# Reading a nanobody interface on NT5C

A single tryptophan stands out at this binding site, set in a loop among acidic side chains, two tyrosines and a phenylalanine. The target is the deoxypyrimidine 5' nucleotidase NT5C from Micromonosporaceae, possibly one domain of it, and the binder is a nanobody. Every structure and binding effect described here is a computational prediction, not a measurement.

Target sequence: MKPVWLLDVDGVINAFRAGWWHTRPCIVQVWSATDAYDYRIRYEPRLVEAVRAVHHQGLAEVTWCTTWCSDAEALEEALGLPELPRAFTAPVKGADACTAKIEAARRVVASGRPLVWTDDVEVGHHAGECADWTAAGKALTIAPDESRGLRPGQVRRILAFLTGEPAPPFRAGGRAPRHVA

Starting nanobody: QVQLVESVGGLVQPGDSLRLSCAASGPYFSRLDMAWFRQVPGKEREFVSHITLHGSAFYADSVEGRFTISRDSAKRTVYLQMNTLAPEDTAAYYCAARFHNGGYSTHERLYGSWGQGTLVTVSS

Backbone model:
């Protein structure tokens, strides 16, 4: 069964120090119709490149699992990502988003599909379930440092989980590893 | 569904310190960013300080170095320690909360929950 990667935005892609190896992150402005606010998104382009590669190679169904789901089109355009599935389509905020995120993760595991779950907040709040899933070989769950987002080593762990093979290291100033791209 | 209740403020003299607290109800404190805003009557509400669920703190320039924001997860409470108070710090102080969203935008529209406010007066 094709794995599902439940992907959050804030604290995962969007992070103040997102640039790998102390580089400056790329910065874009993204209008959220849901919040009526123009957000400044800071991101590492090699992370976005890796997400795009996972999607295009069919290594996982990369699925937005984020309050950005209702504004995902604007985010996709700004980041140069294709249209990705959303774990939920109606605007979901606050406590409802917290519930929707864990329910999405549980649905993936219950379906028998391998889960990758990257969320700086919710993975930690469900650490017991995540540990059970990981011990059973059903999931890889990562809570990135909110100030940095996903880092090269964490992306390599994701790629290794999805492919069943070790991922080559990312190079400073380079592209995503070739066997991913 | 997050309810916020600020401590009673006070009347103090210039140079004094005062500590405000804000208790949050409900099960979601560990997912919330917390902030303090203040408002002088007839003026726009102004940002004072923000603390993320992870403990990262941010301050308005006018209070940095004098005010400290902190949080206590066990008590579901955020604090604002205000030192070296001056008459220009006189305002209604509001506790605010939002679910964590990356932590660096502090415009008041981004906070979904607000306390009723507490008055701090610094006499001349």
């Amino acid at each position: 069964m094709k794995p599902v990667w439940l992907l959050d935005v804030d604290g995962v892609i969007n992070a103040f120090r997102a640039g790998w190896w102390h580089t400056r992150p790329c910065i874009v402005q993204v209008w959220s119709a849901t919040d009526a606010y123009d957000y400044r998104i800071r991101y590492e382009p090699r992370l976005v490149e890796a997400v795009r590669a996972v999607h295009h190679q069919g290594l996982a169904e990369v699925t937005w699992c984020t309050t950005w789901c209702s504004d995902a089109e604007a985010l996709e355009e700004a980041l140069g990502l294709p249209e990705l599935p959303r774990a939920f389509t109606a605007p979901v905020k606050g406590a409802d988003a917290c519930t929707a995120k864990i329910e999405a993760a549980r649905r993936v595991v219950a379906s028998g599909r391998p889960l990758v779950w990257t969320d700086d907040v919710e993975v930690g709040h469900h650490a017991g379930e995540c540990a059970d899933w990981t011990a059973a070989g059903k999931a890889l769950t990562i809570a990135p440092d909110e100030s940095r987002g996903l880092r090269p080593g964490q992306v390599r762990r994701i790629l290794a989980f999805l492919t069943g093979e070790p991922a080559p290291p990312f190079r400073a100033g380079g592209r995503a590893p070739r066997h991913v791209a | 569904q997050v309810q916020l209740v600020e401590s009673v403020g006070g009347l103090v003299q210039p140079g004094d310190s005062l500590r405000l607290s804000c208790a949050a109800s409900g099960p979601y404190f560990s997912r919330l960013d917390m902030a303090w805003f203040r408002q002088v009557p007839g003026k726009e509400r102004e940002f004072v300080s923000h603390i993320t669920l992870h403990g990262s703190a941010f301050y308005a320039d006018s209070v940095e170095g004098r005010f400290t924001i902190s949080r206590d997860s066990a008590k579901r409470t955020v604090y604002l320690q205000m030192n070296t108070l001056a008459p220009e710090d006189t305002a209604a102080y509001y506790c605010a909360a939002r679910f964590h969203n990356g932590g660096y935008s502090t415009h008041e529209r981004l906070y979904g929950s607000w306390g009723q406010g507490t008055l701090v007066t610094v006499s001349s």

Numbering is sequential along each chain and follows no antibody scheme. Mutations are always in the binder, and each mutant is compared with its parent, the best design so far.

At the start, the binder's CDR1 meets target Ala95, Cys98, Glu122 and His125. CDR2 meets target Asp120, Val121 and Glu146, while CDR3 spans the site and reaches target Asp35 through Tyr39.

## G102I and R109H

Q: Would G102I with R109H be considered affinity-maturing?

A: No, the pair is predicted to erode affinity, so the parent stays. In CDR3, Gly102 only grazes target Asp10, whereas isoleucine rests against target Tyr39. Histidine at 109 keeps arginine's contact with target Tyr37 but loses its hydrogen bonds to the Asp35 and Ala36 backbone. Binder His54 also lets go of target Asp120. The lost bonds may outweigh the added packing.

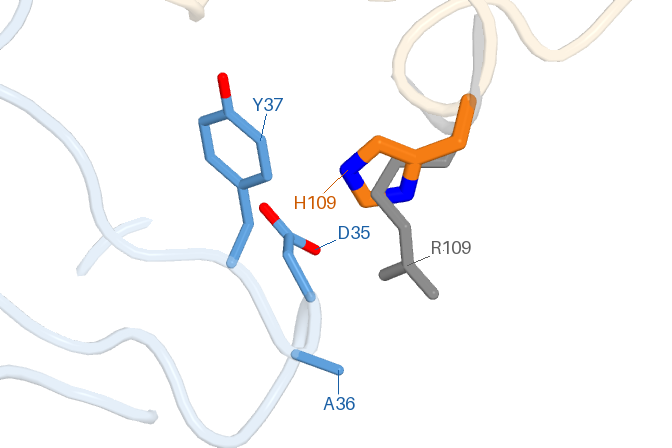
R109H beside target Asp35, Ala36 and Tyr37, with the old side chain gray, the new one orange and target residues blue. These views use one predicted model apiece and draw its polar contacts as dashes; the discussion ignores those that don't recur across predictions.

## T106G

Q: Does T106G improve predicted binding, or is it a liability?

A: It's a liability in the model and is dropped. Neither residue at this CDR3 position touches the target steadily. Elsewhere, binder Phe58 gains contact with target Phe16 and binder Ser105 hydrogen-bonds to target Tyr37, but binder His100 loses its bond to target Glu146. The effect seems indirect, perhaps through a looser loop.

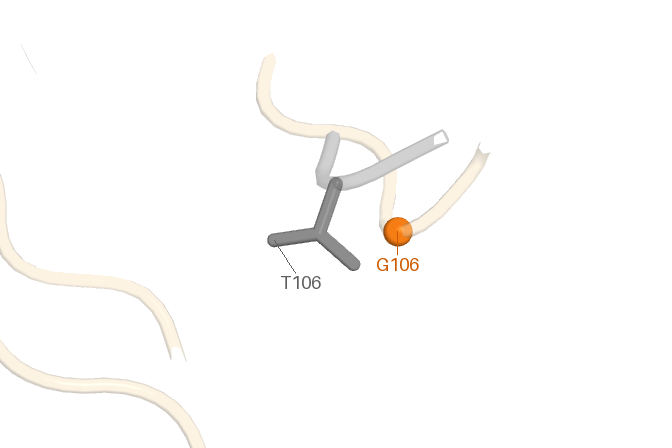
T106G, with no target residue close enough to draw.

## S30G, L53V and N101R

Q: If we make S30G, L53V and N101R, do we lose predicted affinity?

A: No, we gain it in the model, and this mutant becomes the parent. In CDR3, Asn101 only brushes target Asp10 and Tyr39. Arginine forms a salt bridge with target Asp35 and both packs against and hydrogen-bonds to Tyr39. Gly30 in CDR1 keeps only the backbone bond to target His125, and Val53 in CDR2 largely withdraws from target Val121, which binder His54 now contacts. A positive charge suits this acidic patch, though the three mutations cannot be credited separately.

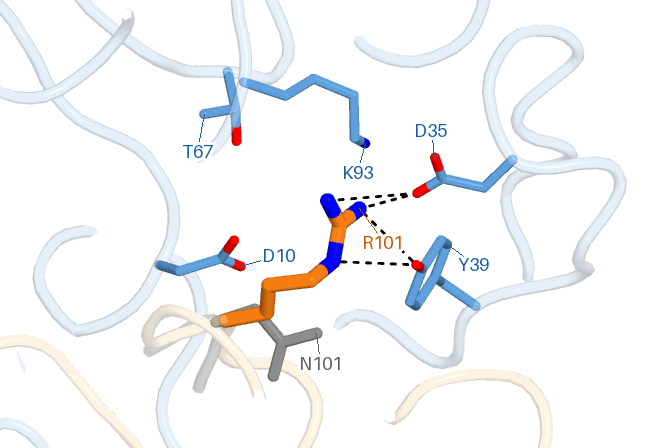
N101R with target Asp10, Asp35, Tyr39 and Thr67.

## H54D and Y104N

Q: For the H54D, Y104N mutant, in which direction does predicted binding move?

A: Sharply downward, so the parent is kept. His54 in CDR2 hydrogen-bonds to target Asp120 and lies against Val121 and Glu146. Tyr104 in CDR3 covers target Ala15 and Phe16 and bonds to Glu146. The mutant cannot be placed reliably, so its contacts are unknown. An aspartate between two target carboxylates would plausibly be repelled.

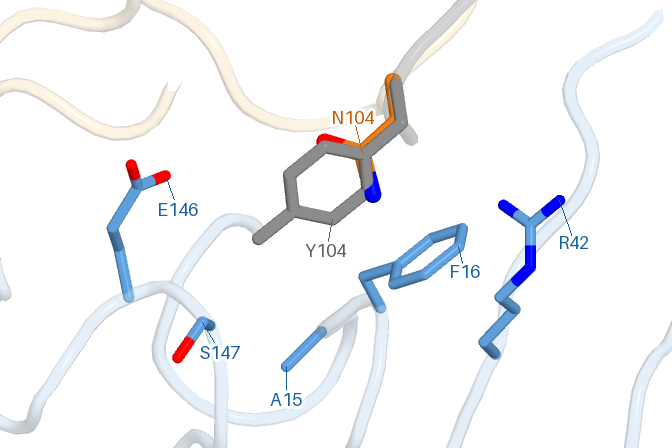
Y104N, laid onto the parent's pose, near target Ala15, Phe16 and Glu146.

## R101I, G102P and Y104G

Q: Briefly: R101I, G102P and Y104G, and predicted binding?

A: They impair it severely and are discarded. Again, no trustworthy binding pose emerges. Isoleucine cannot reproduce Arg101's salt bridge to target Asp35, proline restricts the CDR3 backbone, and glycine removes the Tyr104 ring. Which of these matters most is unresolved.

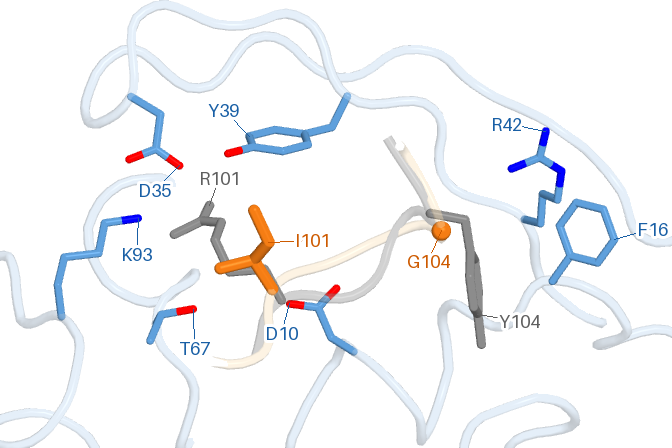
R101I and Y104G with target Asp10, Phe16, Asp35 and Tyr39.

## G102D, G103Q and L110F

Q: Would G102D, G103Q and L110F together count as affinity-maturing?

A: No, they erode predicted affinity, and the parent stands. In CDR3, Asp102 adds a backbone bond to target Asn14 but sits against Asp10 and near the like charge of Glu146. Gln103 trades glycine's backbone bond to target Arg42 for contact with Tyr39. Phe110 extends leucine's contact with target Tyr37 to Tyr39, while binder Tyr104 loses its bonds to target Glu146. Charge repulsion is a reasonable suspect.

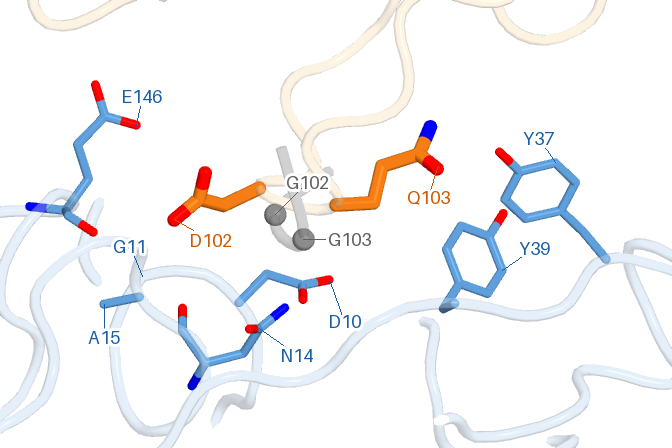
G102D and G103Q with target Asp10, Asn14, Tyr39 and Glu146.

## R101L, G102P and R109K

Q: Do R101L, G102P and R109K improve predicted binding, or are they a liability?

A: They're a predicted liability and are not kept. Leu101 gives up the salt bridge to target Asp35 and scarcely reaches Tyr39. Pro102 settles against target Asp10 and Gly11. Lys109 still bonds to the backbone of target Ala36, but not Asp35. Losing both links to Asp35 probably costs more than proline's packing returns.

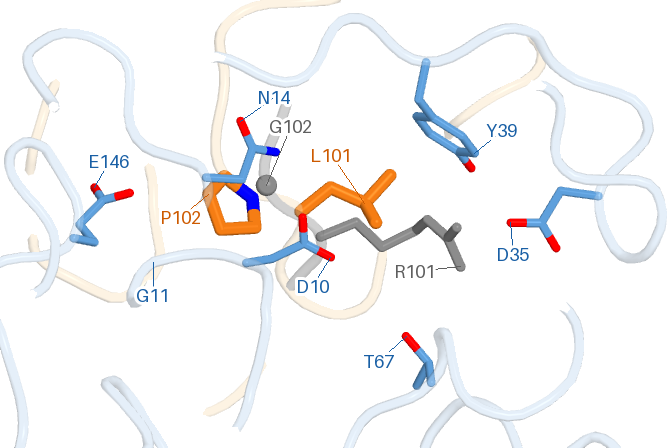
R101L and G102P with target Asp10, Gly11, Asp35 and Tyr39.

## H54I, R101K and L110V

Q: If we make H54I, R101K and L110V, do we lose predicted affinity?

A: Yes, computed affinity falls steeply, so the parent remains. Ile54 touches only target Glu146, having no side-chain group to hydrogen-bond with Asp120. Lys101 preserves the salt bridge to target Asp35 and reaches Asp10 and Trp68, but drops the hydrogen bond to Tyr39. The shorter Val110 leaves target Tyr37. Keeping a positive charge at 101 does not appear to offset these losses.

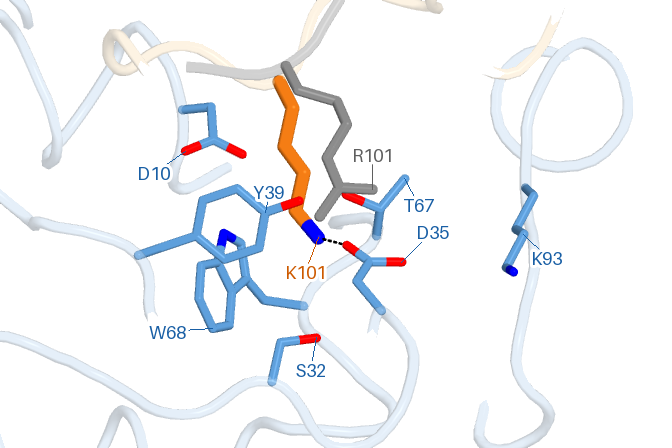
R101K with target Asp10, Asp35, Tyr39 and Trp68.

## Y28R and L110I

Q: For the Y28R, L110I mutant, which way does predicted binding change?

A: Downward: modelled binding deteriorates, and the mutant is set aside. Arg28 in CDR1 touches target Ala95 just as tyrosine does, and Ile110 adds target Tyr39 to Tyr37. The local contacts do not explain the decline. Farther off, binder His54 loses packing against target Asp120 and Val121, and binder Arg109 loses its bond to target Asp35.

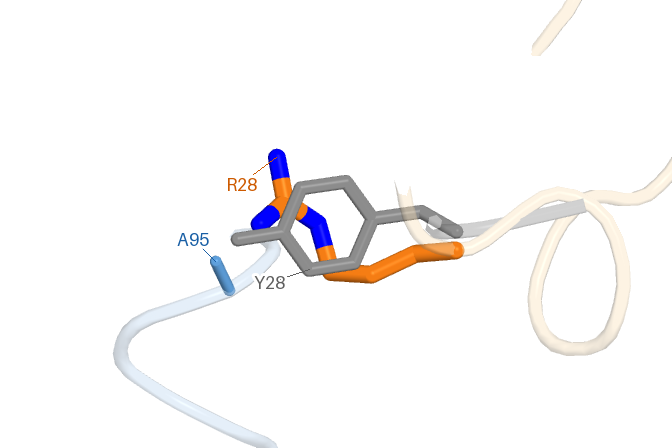
Y28R beside target Ala95.

## F58Y, G102L and Y104A

Q: Briefly: F58Y, G102L and Y104A, and predicted binding?

A: They impair it greatly, leaving the parent in place. Tyr58 in CDR2 loses phenylalanine's contact with target Phe16. Ala104 also leaves Phe16, gives up the bonds to Glu146 and touches target Tyr39 instead. Leu102 fills space by target Asp10, Ala15 and Glu146, but binder His100 loses a bond to target Asp120. Removing both aromatic partners of Phe16 at once may be the problem.

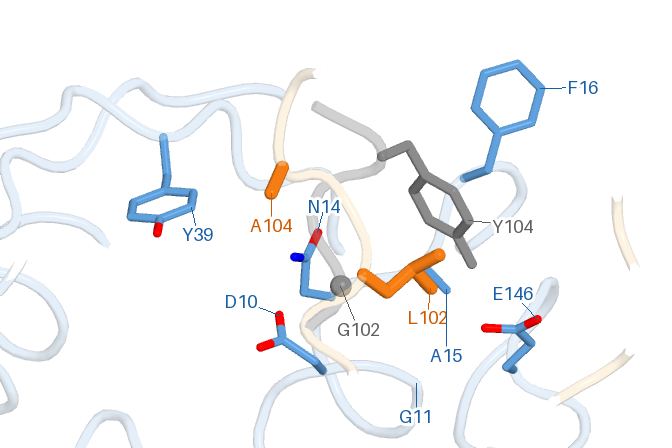
G102L and Y104A with target Asp10, Ala15, Phe16, Tyr39 and Glu146.

## S56L and Y104G

Q: Would S56L with Y104G be considered affinity-maturing?

A: Yes, the pair matures predicted affinity and is carried forward. Leu56 in CDR2 replaces serine's hydrogen bond to target Glu146 with packing. Gly104 gives up all of tyrosine's steady contacts, while binder Phe99 regains contact with target Cys98. The contacts offer little explanation, though glycine may let CDR3 settle differently. Tyr104 is evidently dispensable here, so its loss alone is unlikely to explain the earlier declines.

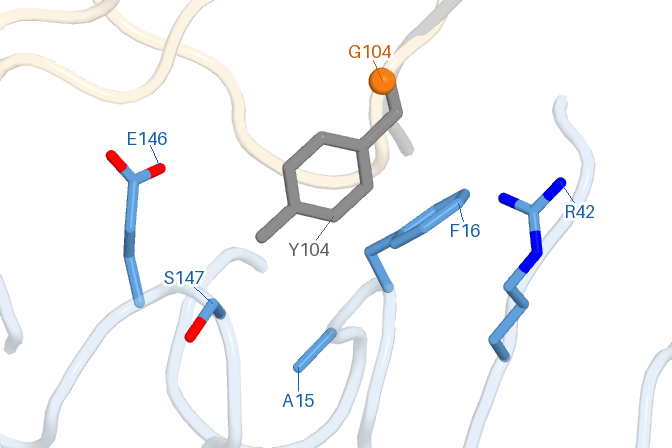
Y104G with target Ala15, Phe16 and Glu146.

## R101Q and G102P

Q: Do R101Q and G102P improve predicted binding, or are they a liability?

A: They're a major predicted liability and are dropped. In this parent, Arg101 forms salt bridges with target Asp10 and Asp35, hydrogen-bonds to Thr67 and lies against Tyr39 and Trp68. Neutral glutamine retains only Tyr39. Pro102 touches target Asp10, and binder His54 loses its bond to the backbone of target Asp120. The missing charge is a likely cause, although proline may contribute.

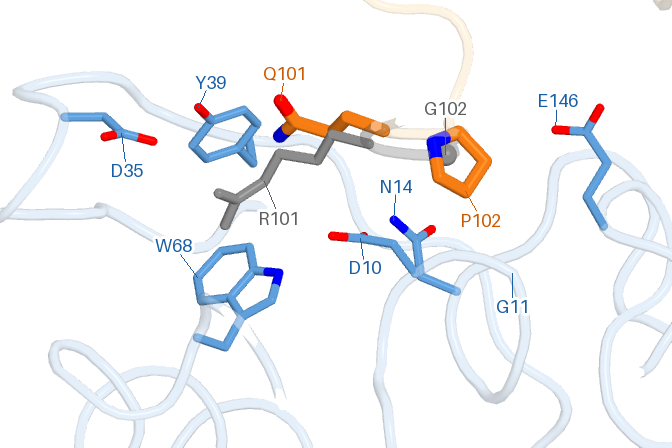
R101Q and G102P with target Asp10, Asp35, Tyr39 and Trp68.

## G102I

Q: If we make G102I alone, do we lose predicted affinity?

A: No, computed affinity is about the same, and the parent is retained. Where glycine makes only glancing contact, isoleucine nestles against target Asp10, Asn14, Phe16 and Glu146, and its backbone bonds to the first two. However, binder Phe99 loses target Cys98 and binder His107 loses target Tyr37. Gains and losses seem to cancel.

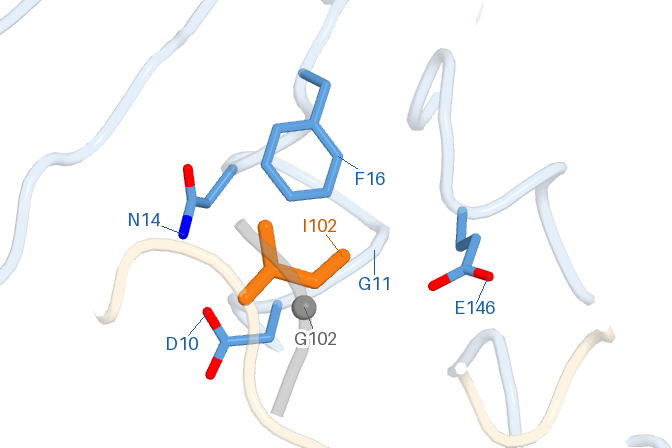
G102I with target Asp10, Asn14, Phe16 and Glu146.

## Y28R, R31E and F99S

Q: For the Y28R, R31E, F99S mutant, in which direction does predicted binding move?

A: Far downward, so the parent stays. The model finds no dependable pose. In the parent, Tyr28 and Phe99 cover target Ala95, with Phe99 also reaching Gly94 and Cys98, while Arg31 in CDR1 forms a salt bridge with target Glu122. Removing both rings and reversing that charge plausibly dismantles this side of the interface.

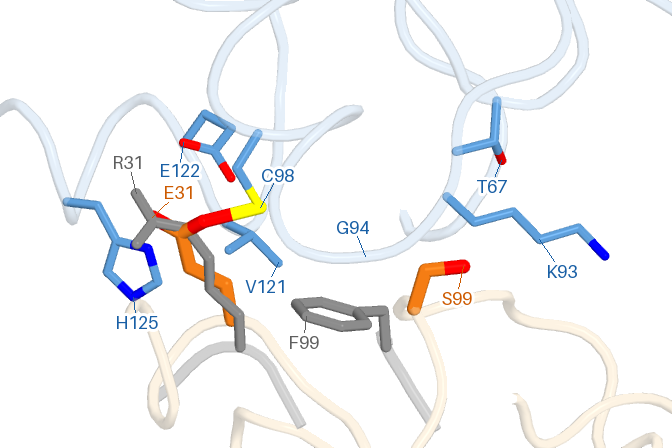
R31E and F99S with target Gly94, Cys98, Glu122 and His125.

## S105I

Q: Briefly: S105I and predicted binding?

A: It improves it, giving a new parent. Ser105 in CDR3 only skims target Tyr37 and Tyr39, and isoleucine makes no steady contact. Instead, the backbone of binder Gly102 gains hydrogen bonds to target Asp10 and Asn14, and binder His54 again packs against target Asp120, although binder Arg109 slips off target Tyr37. The branched side chain may help by shaping the loop.

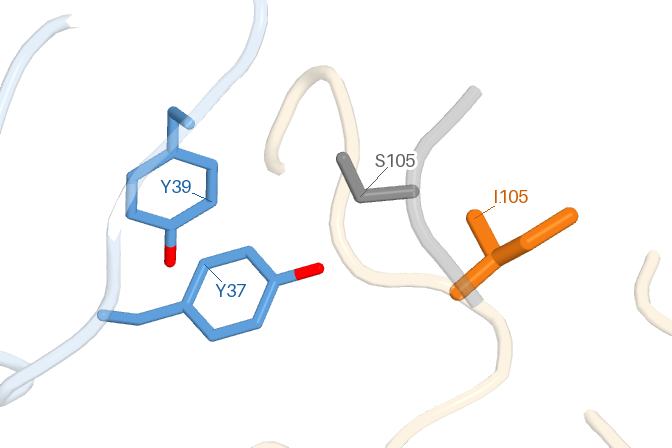
S105I near target Tyr37 and Tyr39.

## G102I, H107V and R109H

Q: Would G102I, H107V and R109H together be considered affinity-maturing?

A: Yes, they mature predicted affinity and are kept. Ile102 exchanges glycine's backbone bonds for packing against target Asp10, Asn14 and Phe16. Binder Thr52, Leu56 and Phe58 also close around Phe16. Val107 keeps histidine's contact with target Tyr37, without the hydrogen bond. This time His109 preserves the bonds to the backbone of target Asp35 and Ala36. G102I with R109H fares worse in the starting design, so the benefit seems to depend on the surrounding sequence.

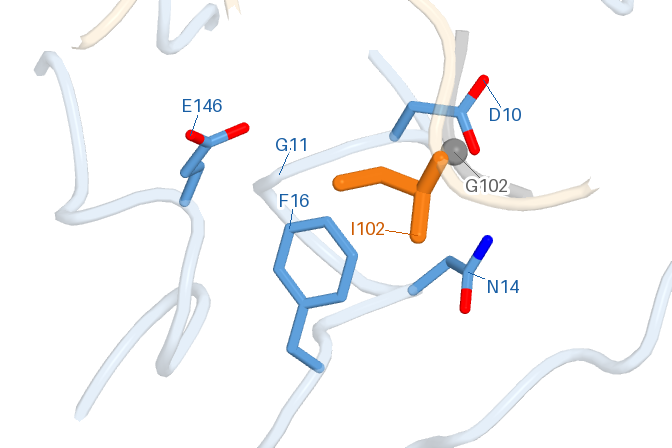
G102I with target Asp10, Gly11, Asn14, Phe16 and Glu146.

## The resulting design

This last mutant is the best overall, with a confidently modelled interface and predicted binding far better than the start. It carries S30G, L53V, S56L, N101R, G102I, Y104G, S105I, H107V and R109H.

Final nanobody: QVQLVESVGGLVQPGDSLRLSCAASGPYFGRLDMAWFRQVPGKEREFVSHITVHGLAFYADSVEGRFTISRDSAKRTVYLQMNTLAPEDTAAYYCAARFHRIGGITVEHLYGSWGQGTLVTVSS

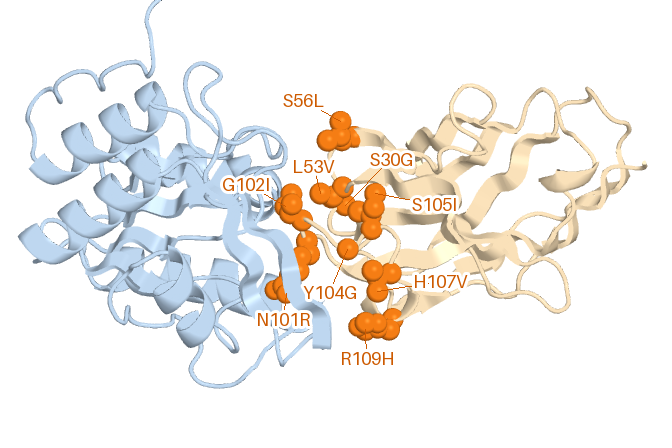
The whole final complex, with the target pale blue, the binder pale orange and side chains that differ from the start as orange spheres.

## What this target wants

The predictions favor arginine at binder position 101, bridging target Asp10 and Asp35 beside Tyr39 and Trp68, and histidine at 54, hydrogen-bonding to target Asp120. Every mutant replacing either fares worse, though always alongside other mutations. Binder Thr52 and His100 supply hydrogen bonds to target Glu146, and binder Arg31 pairs with target Glu122.

Around this polar core, the models favor hydrophobic cover: binder Tyr28 and Phe99 over target Ala95; Leu56, Phe58 and Ile102 around target Phe16; and Val107 and Leu110 against target Tyr37. Position 109 suits a hydrogen-bond donor for the backbone of target Asp35 and Ala36. Loop shape also seems to count, since isoleucine at 105 helps and glycine at 106 hurts without either steadily touching the target.

The predictions argue against acidic side chains at binder positions 31, 54 and 102, against neutral ones at 101, and against leaving target Phe16 uncovered. Proline at 102 is also suspect, though it never appears without the loss of Arg101.